# Reading a nanobody interface on ClpS

The target is a Planctomycetota protein containing the core domain of the adaptor ClpS: MSQTIELPTETPARPSQAMPQWAVRLHNDNKNDMVFVVTALVQLVRLPAKDATERTLEAHNHGSAIIFQTHREHAELIQDQLQSKGLSATIEKN

The binder is a nanobody, which starts as: QVQLQESGGGLVQPGGSLRLSCAASGTIDSGSEMGWYRQAPGKERELVASINGKGRTNYAESVEGRFTISRDNVKNTLYLQMNSLKPEDTAMYYCRDNETQSWGQGTQVTVSS

Computed backbone of the complex, before any changes:
């Protein structure tokens, strides 16, 4: 196994350039501490902890951060889940 | 593409109220998320409020309790009711449709004490 797969990186022939992508954007807020936000990103979006921390800091320092990109229905689900935890999230088409 | 036009800005005293409108021309999906953003001089544009296609609203903490976003899908119009205005609310306010990534040209709100 290994597989881990280190990714089967056989080349996807043109991976994302032909597909519309939707981005989930997390906006800064002052009512949730950063540990809560990082935990929510790890648990709900399944971001690695390092990435969740970086995106949380980016939103804190710059007002918002794109935390995930996917297709529309999945982005809407992530948005709903984050908002149900009291986080400020929007989605936008790339 | 959709064209968005904001209106309703102006000069108001602290504690006053304004209602912004954003009229859309063209087709906007009733399920599209729309929002109000603002940019003060020297600052980055920031989210003020958004409303998704199911009517769920989201507010920046600095305006929560004072501002109310709403939309009328029949008229293709987005609104922002701004109450208890403070000098720090002074900014150019922009309407955005997140699906098309379209922005309006902005309407100035100035709260002067």
């Amino acid at each position: 196994m290994s597989q881990t797969i280190e990714l089967p990186t056989e080349t996807p022939a043109r991976p994302s350039q032909a597909m519309p992508q939707w981005a989930v954007r997390l906006h800064n807020d002052n009512k949730n501490d950063m540990v809560f936000v990082v935990t929510a990103l790890v648990q709900l979006v399944r971001l690695p902890a390092k990435d969740a921390t970086e995106r949380t800091l980016e939103a804190h320092n710059h007002g918002s951060a794109i935390i995930f990109q996917t297709h529309r229905e999945h982005a809407e689900l992530i948005q709903d889940q984050l908002q149900s935890k009291g986080l400020s999230a929007t989605i936008e088409k790339n | 593409q959709v064209q968005l036009q904001e209106s309703g800005g102006g000069l108001v005293q602290p504690g006053g109220s304004l209602r912004l409108s954003c009229a859309a021309s063209g087709t906007i999906d009733s399920g599209s998320e729309m929002g109000w953003y603002r940019q003060a001089p020297g600052k980055e544009r920031e989210l003020v409020a958004s409303i998704n296609g199911k009517g769920r609203t989201n507010y920046a903490e600095s305006v929560e309790g004072r501002f109310t976003i709403s939309r009328d899908n029949v008229k293709n119009t987005l609104y922002l009711q701004m109450n208890s205005l403070k000098p720090e609310d002074t900014a150019m306010y922009y309407c955005r449709d997140n699906e098309t990534q379209s922005w309006g040209q902005g309407t100035q709100v100035t709260v002067s004490s």

The site spans the target's helices (His62, Arg72, Glu76, Gln79, Asp80, Gln83, Ser84), strands (Trp22, His27, Ala89 to Lys93) and loops (Asn30, Lys31, Ser88, Asn94). Nanobody numbering is sequential, following no antibody scheme.

All structures and outcomes here are computed predictions, not experimental measurements. Each mutant is built on and compared with the reference, the best design so far. The first reference is the starting nanobody, which has no reliable placement on the target.

## 1. E33H and S50H

Q: What do histidines at CDR1 position 33 and CDR2 position 50 do?

A: The mutant ranks better and becomes the reference. A defined pose appears: His33 hydrogen-bonds to target Glu76 and packs against it and Ile91, while His50 rests on target Thr90. Removing an acid near Glu76 plausibly helps, though neither substitution is tested alone.

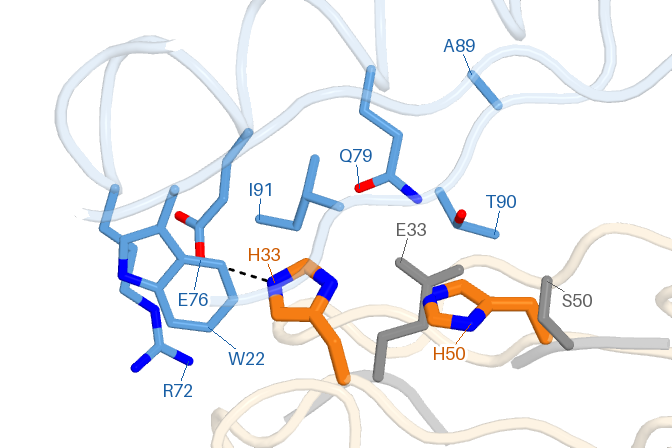
E33H and S50H near target Glu76, Thr90 and Ile91, with old side chains gray, new ones orange and target residues blue. These views use one predicted model apiece and draw its polar contacts as dashes; the text goes by what most predictions agree on, which may be fewer bonds.

## 2. H50R and R96V

Q: What if CDR2 gains an arginine while CDR3 trades one for valine?

A: The pair comes out far behind in the prediction, with no dependable pose. Valine cannot keep Arg96's salt bridge to target Glu92, and arginine may fit Thr90 less well than His50 does. Either could be responsible.

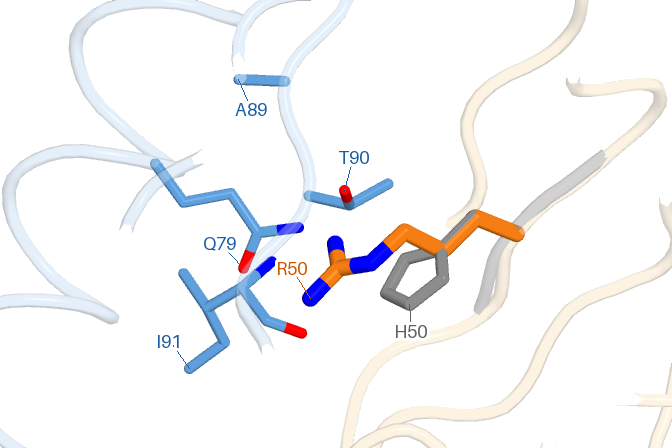
H50R laid onto the reference pose, near target Thr90 and Ile91.

## 3. S32Y

Q: How does tyrosine fare in place of CDR1's small Ser32?

A: It ranks worse, and the placement becomes uncertain. Ser32 only grazes target Arg72, so lost contacts explain little. The ring may disturb the loop.

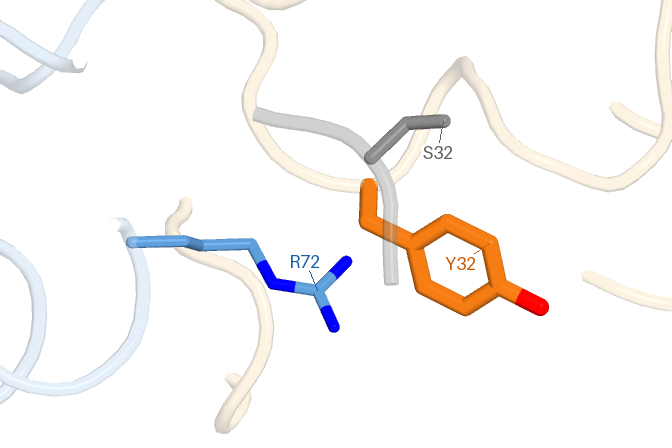
S32Y beside target Arg72.

## 4. H33Q and H50S

Q: What happens with glutamine at 33 and the original serine at 50?

A: This is predicted to be very harmful, and docking becomes unreliable. Glutamine can hydrogen-bond, but neither replacement offers a flat ring to lay against target Ile91 or Thr90. At least one histidine appears important.

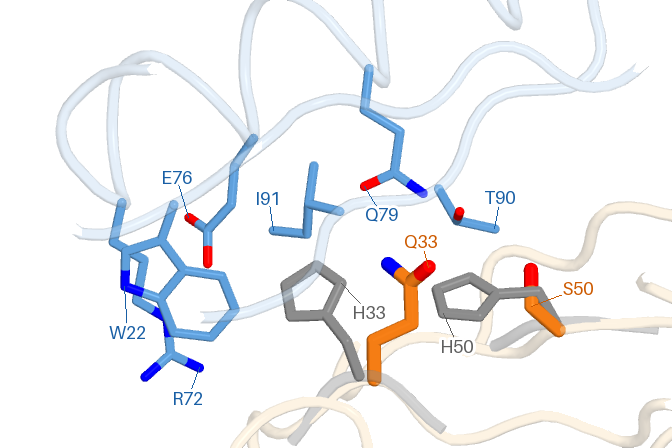
H33Q and H50S near target Glu76, Thr90 and Ile91.

## 5. R56H

Q: How does histidine compare with arginine at CDR2 position 56?

A: It is predicted to diminish binding, leaving the pose in doubt. Arg56 hydrogen-bonds to the backbone of target Asp80 and lies against Gln83. Shorter and mostly neutral, histidine probably cannot do the same.

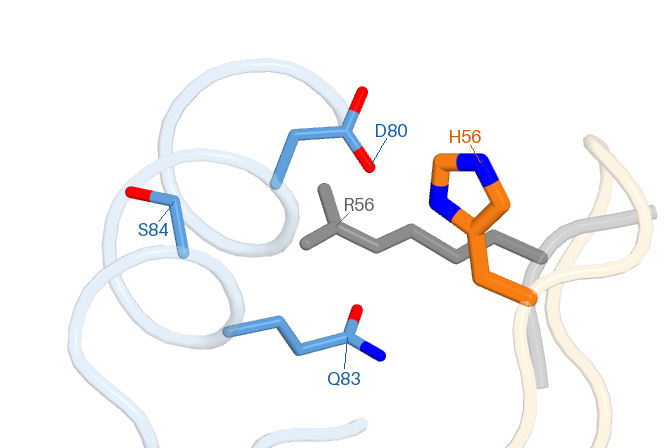
R56H near target Asp80, Gln83 and Ser84.

## 6. R56Q and Q101W

Q: And glutamine at 56, with tryptophan at CDR3 position 101?

A: The mutant ranks far worse and finds no convincing placement. Position 56 again loses reach and charge. Meanwhile a bulky ring replaces Gln101, which packs on target Lys93 and hydrogen-bonds to its backbone. The effects cannot be separated.

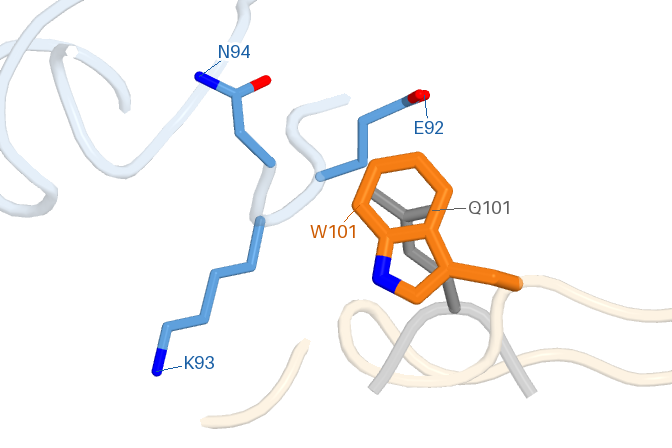
Q101W laid onto the reference pose, near target Glu92, Lys93 and Asn94.

## 7. G31A and H33W

Q: What comes of enlarging two CDR1 residues together?

A: The prediction puts this mutant far behind, without a settled pose. Gly31 bonds to target Arg72 through its backbone, which alanine could also do. Tryptophan may be too large for His33's place against target Glu76 and Ile91, but it is not tested alone.

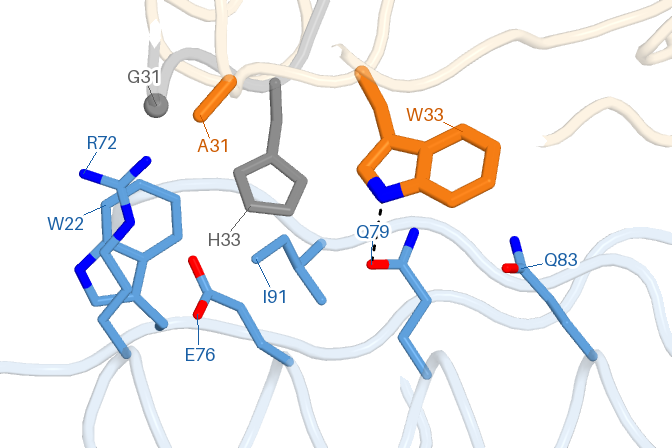
G31A and H33W near target Arg72, Glu76 and Ile91.

## 8. S32F and R96G

Q: What about phenylalanine in CDR1 and glycine in CDR3?

A: Together they are predicted to diminish binding sharply, and no clear pose remains. Both echo earlier changes: a ring at 32, and removal of the arginine that pairs with target Glu92.

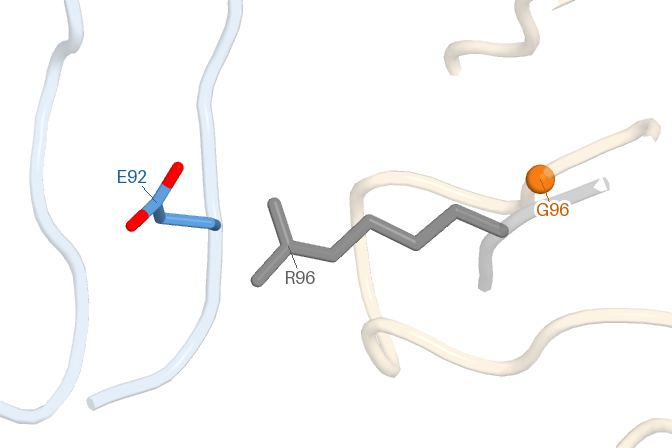
R96G beside target Glu92.

## 9. S32R

Q: What does a long, charged side chain do at 32?

A: It is predicted to be harmless but no improvement, so the reference stays. Arg32 makes no lasting target contact. Binder Asn52 loses its hydrogen bond to target Asp80, and binder Arg96 sits near the like-charged target Arg25. Position 32 seems to tolerate a flexible chain better than a ring.

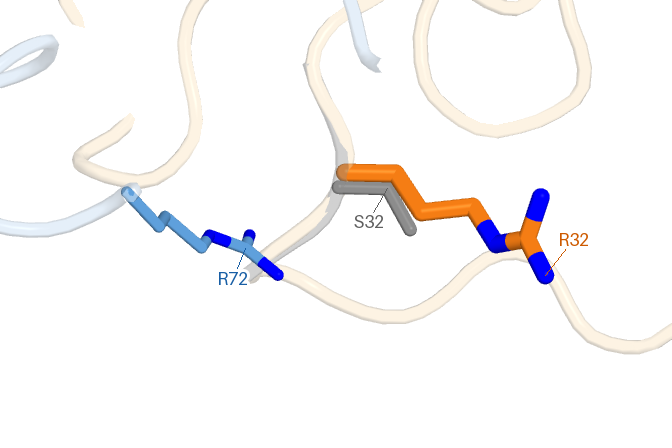
S32R beside target Arg72.

## 10. H33I and N58Y

Q: How do isoleucine at 33 and tyrosine at CDR2 position 58 perform?

A: They rank far worse, with no trustworthy pose. Isoleucine cannot supply His33's hydrogen bond to target Glu76. Tyrosine may be too long to copy Asn58, which touches and hydrogen-bonds to target Ser88.

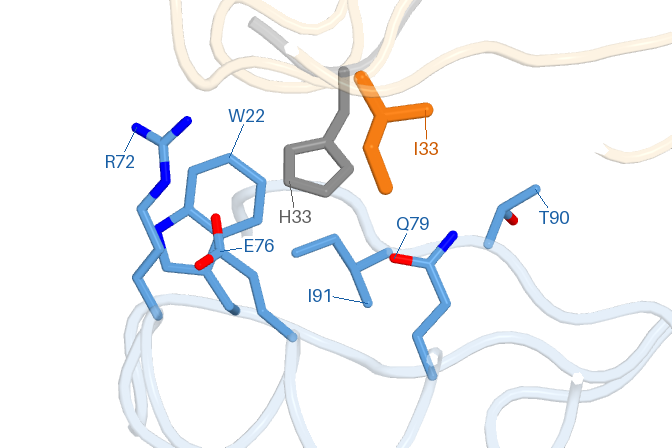
H33I laid onto the reference pose, near target Glu76 and Ile91.

## 11. K54R and E99L

Q: What follows from swapping bases in CDR2 and replacing a CDR3 acid with leucine?

A: Predicted binding drops steeply, and the pose is unresolved. Arginine could in principle keep Lys54's salt bridge to target Asp80. Glu99 packs on target Trp22 and pairs with Arg72, and leucine cannot replace that charge, making it the likelier cause.

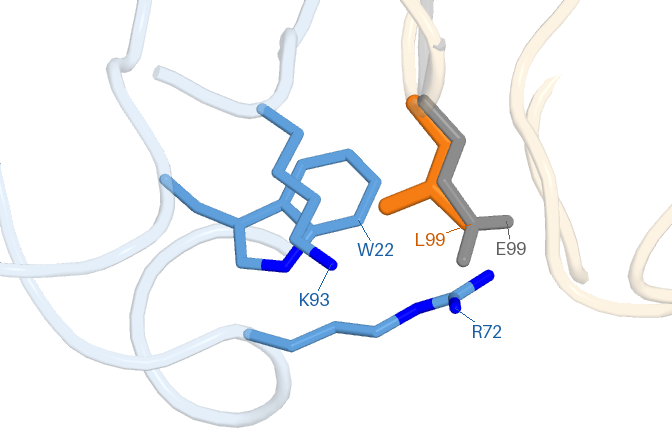
E99L laid onto the reference pose, near target Trp22, Arg72 and Lys93.

## 12. H50D

Q: What does aspartate do at 50?

A: It is predicted to be very harmful, leaving no reliable pose. This substitution stands alone, so position 50 itself matters. A short, charged group presumably covers target Thr90 less well than histidine's ring.

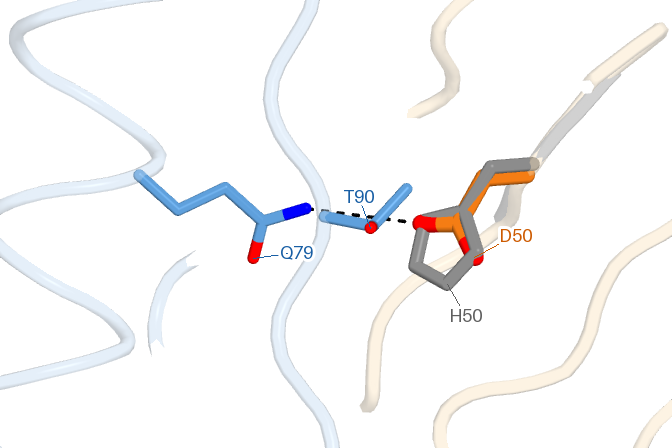
H50D near target Gln79 and Thr90.

## 13. G31R

Q: What happens when CDR1's Gly31 becomes arginine?

A: The mutant comes out ahead in the prediction and becomes the reference. The backbone bond to target Arg72 persists, and binder Gln101 gains a hydrogen bond to target Asn94's backbone. The binder's Asn52 loses its bond to target Asp80, and Arg56 its packing on target Gln83. The new side chain gains no contact, so the benefit has no obvious explanation.

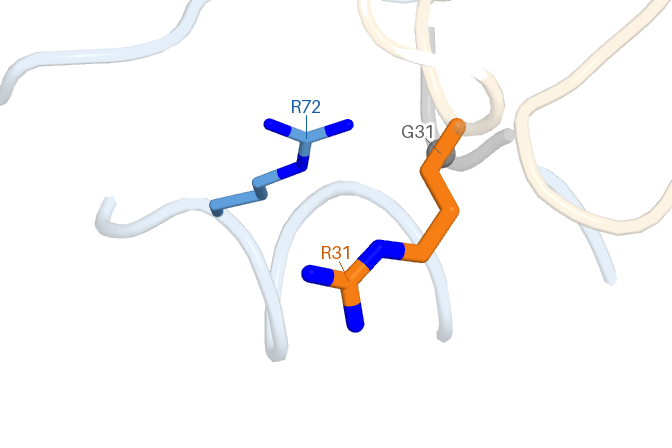
G31R beside target Arg72.

## 14. E99R

Q: What does reversing the charge at 99 do?

A: The mutant ranks far worse and no longer docks convincingly. Where Glu99 forms a salt bridge with target Arg72, another arginine would likely be repelled.

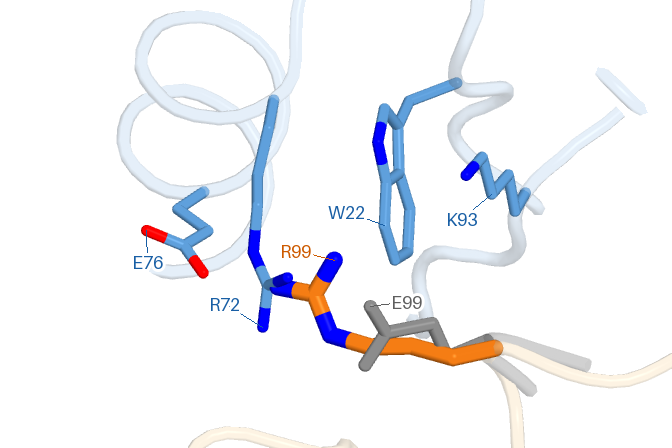
E99R laid onto the reference pose, near target Trp22, Arg72 and Lys93.

## 15. Q101N

Q: What if the amide side chain at 101 is one carbon shorter?

A: This is predicted to boost binding greatly, and the mutant becomes the reference. Asn101 keeps the hydrogen bond to target Lys93's backbone but gives up the bond to Asn94 and the packing on both. Elsewhere, binder Arg56 regains target Gln83, and binder Arg96 packs on target Glu92. The shorter chain may let the whole nanobody seat better.

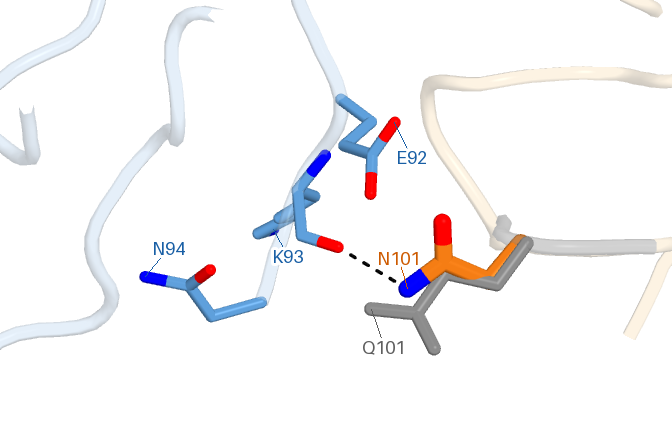
Q101N near target Glu92, Lys93 and Asn94.

## 16. S32F and E99S

Q: How does phenylalanine at 32 combine with serine at 99?

A: The pair falls far behind in the prediction, although a pose survives. Phe32, like serine, only brushes target Arg72. Ser99 loses the salt bridge to Arg72 and the packing on target Trp22. New salt bridges, from binder Asp29 to target Arg72 and binder Arg31 to target Glu76, apparently do not compensate.

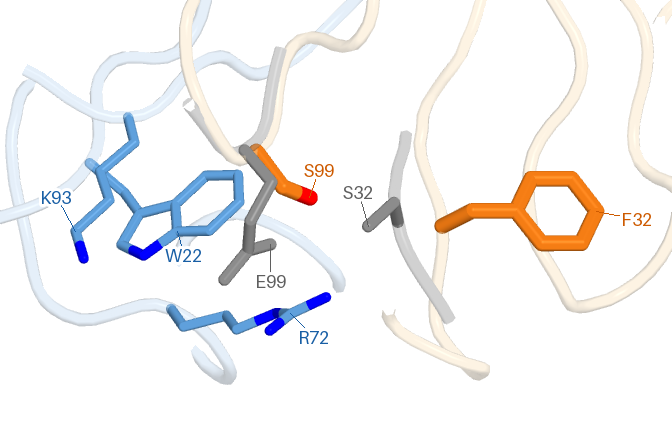
E99S and S32F near target Trp22, Arg72 and Lys93.

## 17. N52T

Q: What does threonine do at CDR2 position 52?

A: It ranks worse. Asn52 lightly touches target Gln79 and Asp80, whereas Thr52 only skims Gln79. Binder Arg56 also loses its packing on target Gln83, suggesting that the branched residue shifts the loop.

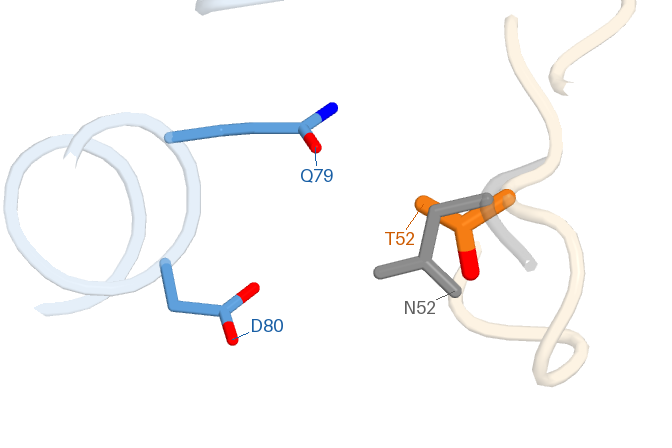
N52T near target Gln79 and Asp80.

## 18. R31H and N101Q

Q: What about histidine at 31, with glutamine restored at 101?

A: The combination is predicted to be very harmful. His31 retains the backbone bond to target Arg72. Gln101 again packs on target Lys93 and Asn94, while binder Arg96 stops packing on target Glu92. This largely mirrors mutant 15, though His31 may contribute.

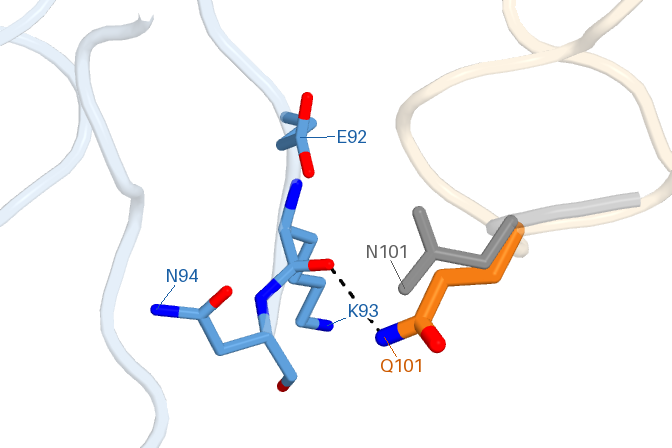
N101Q near target Glu92, Lys93 and Asn94.

## What this target wants

The best design is mutant 15, carrying G31R, E33H, S50H and Q101N. It ranks far better than the start and has a confidently predicted interface.

Its sequence is: QVQLQESGGGLVQPGGSLRLSCAASGTIDSRSHMGWYRQAPGKERELVAHINGKGRTNYAESVEGRFTISRDNVKNTLYLQMNSLKPEDTAMYYCRDNETNSWGQGTQVTVSS

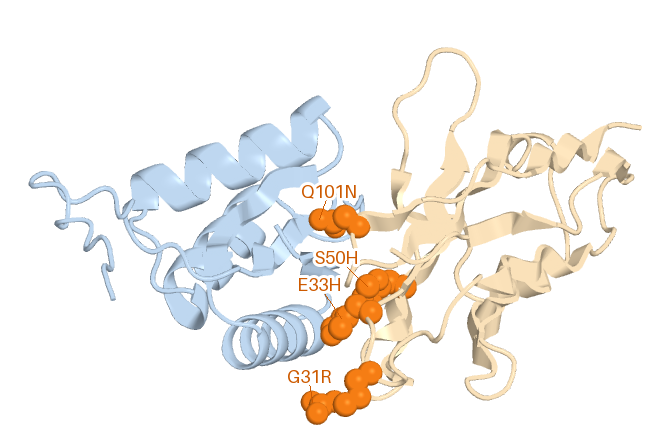
The final complex, with the target pale blue, the binder pale orange and side chains that differ from the start as orange spheres.

In CDR1 and CDR2, the predictions favor compact polar rings: His33 against target Glu76 and Ile91, and His50 on target Thr90. They also favor a long base at 56, where arginine ends up salt-bridged to target Asp80 and packed on Gln83. Arg31 and Asn52 are preferred, for less clear reasons.

In CDR3, they favor an acid at 99 for target Arg72 and Trp22, and a short amide at 101 for target Lys93's backbone. Arg96 complements target Glu92, and Asn58 in CDR2 suits target Ser88, though neither is changed alone.

Other binder contacts go untested. Asn98 hydrogen-bonds to the backbone of target Ile91 and Lys93. In the framework, Glu44 meets target His62, Leu47 meets His27, and Glu61 meets Asn30 and Lys31.

The predictions argue against aromatic rings at 32, an acid at 50, shorter residues at 56, and removing or reversing the charge at 99. At 101 they favor the smaller amide even though it touches less of the target, so judge each substitution by the whole interface.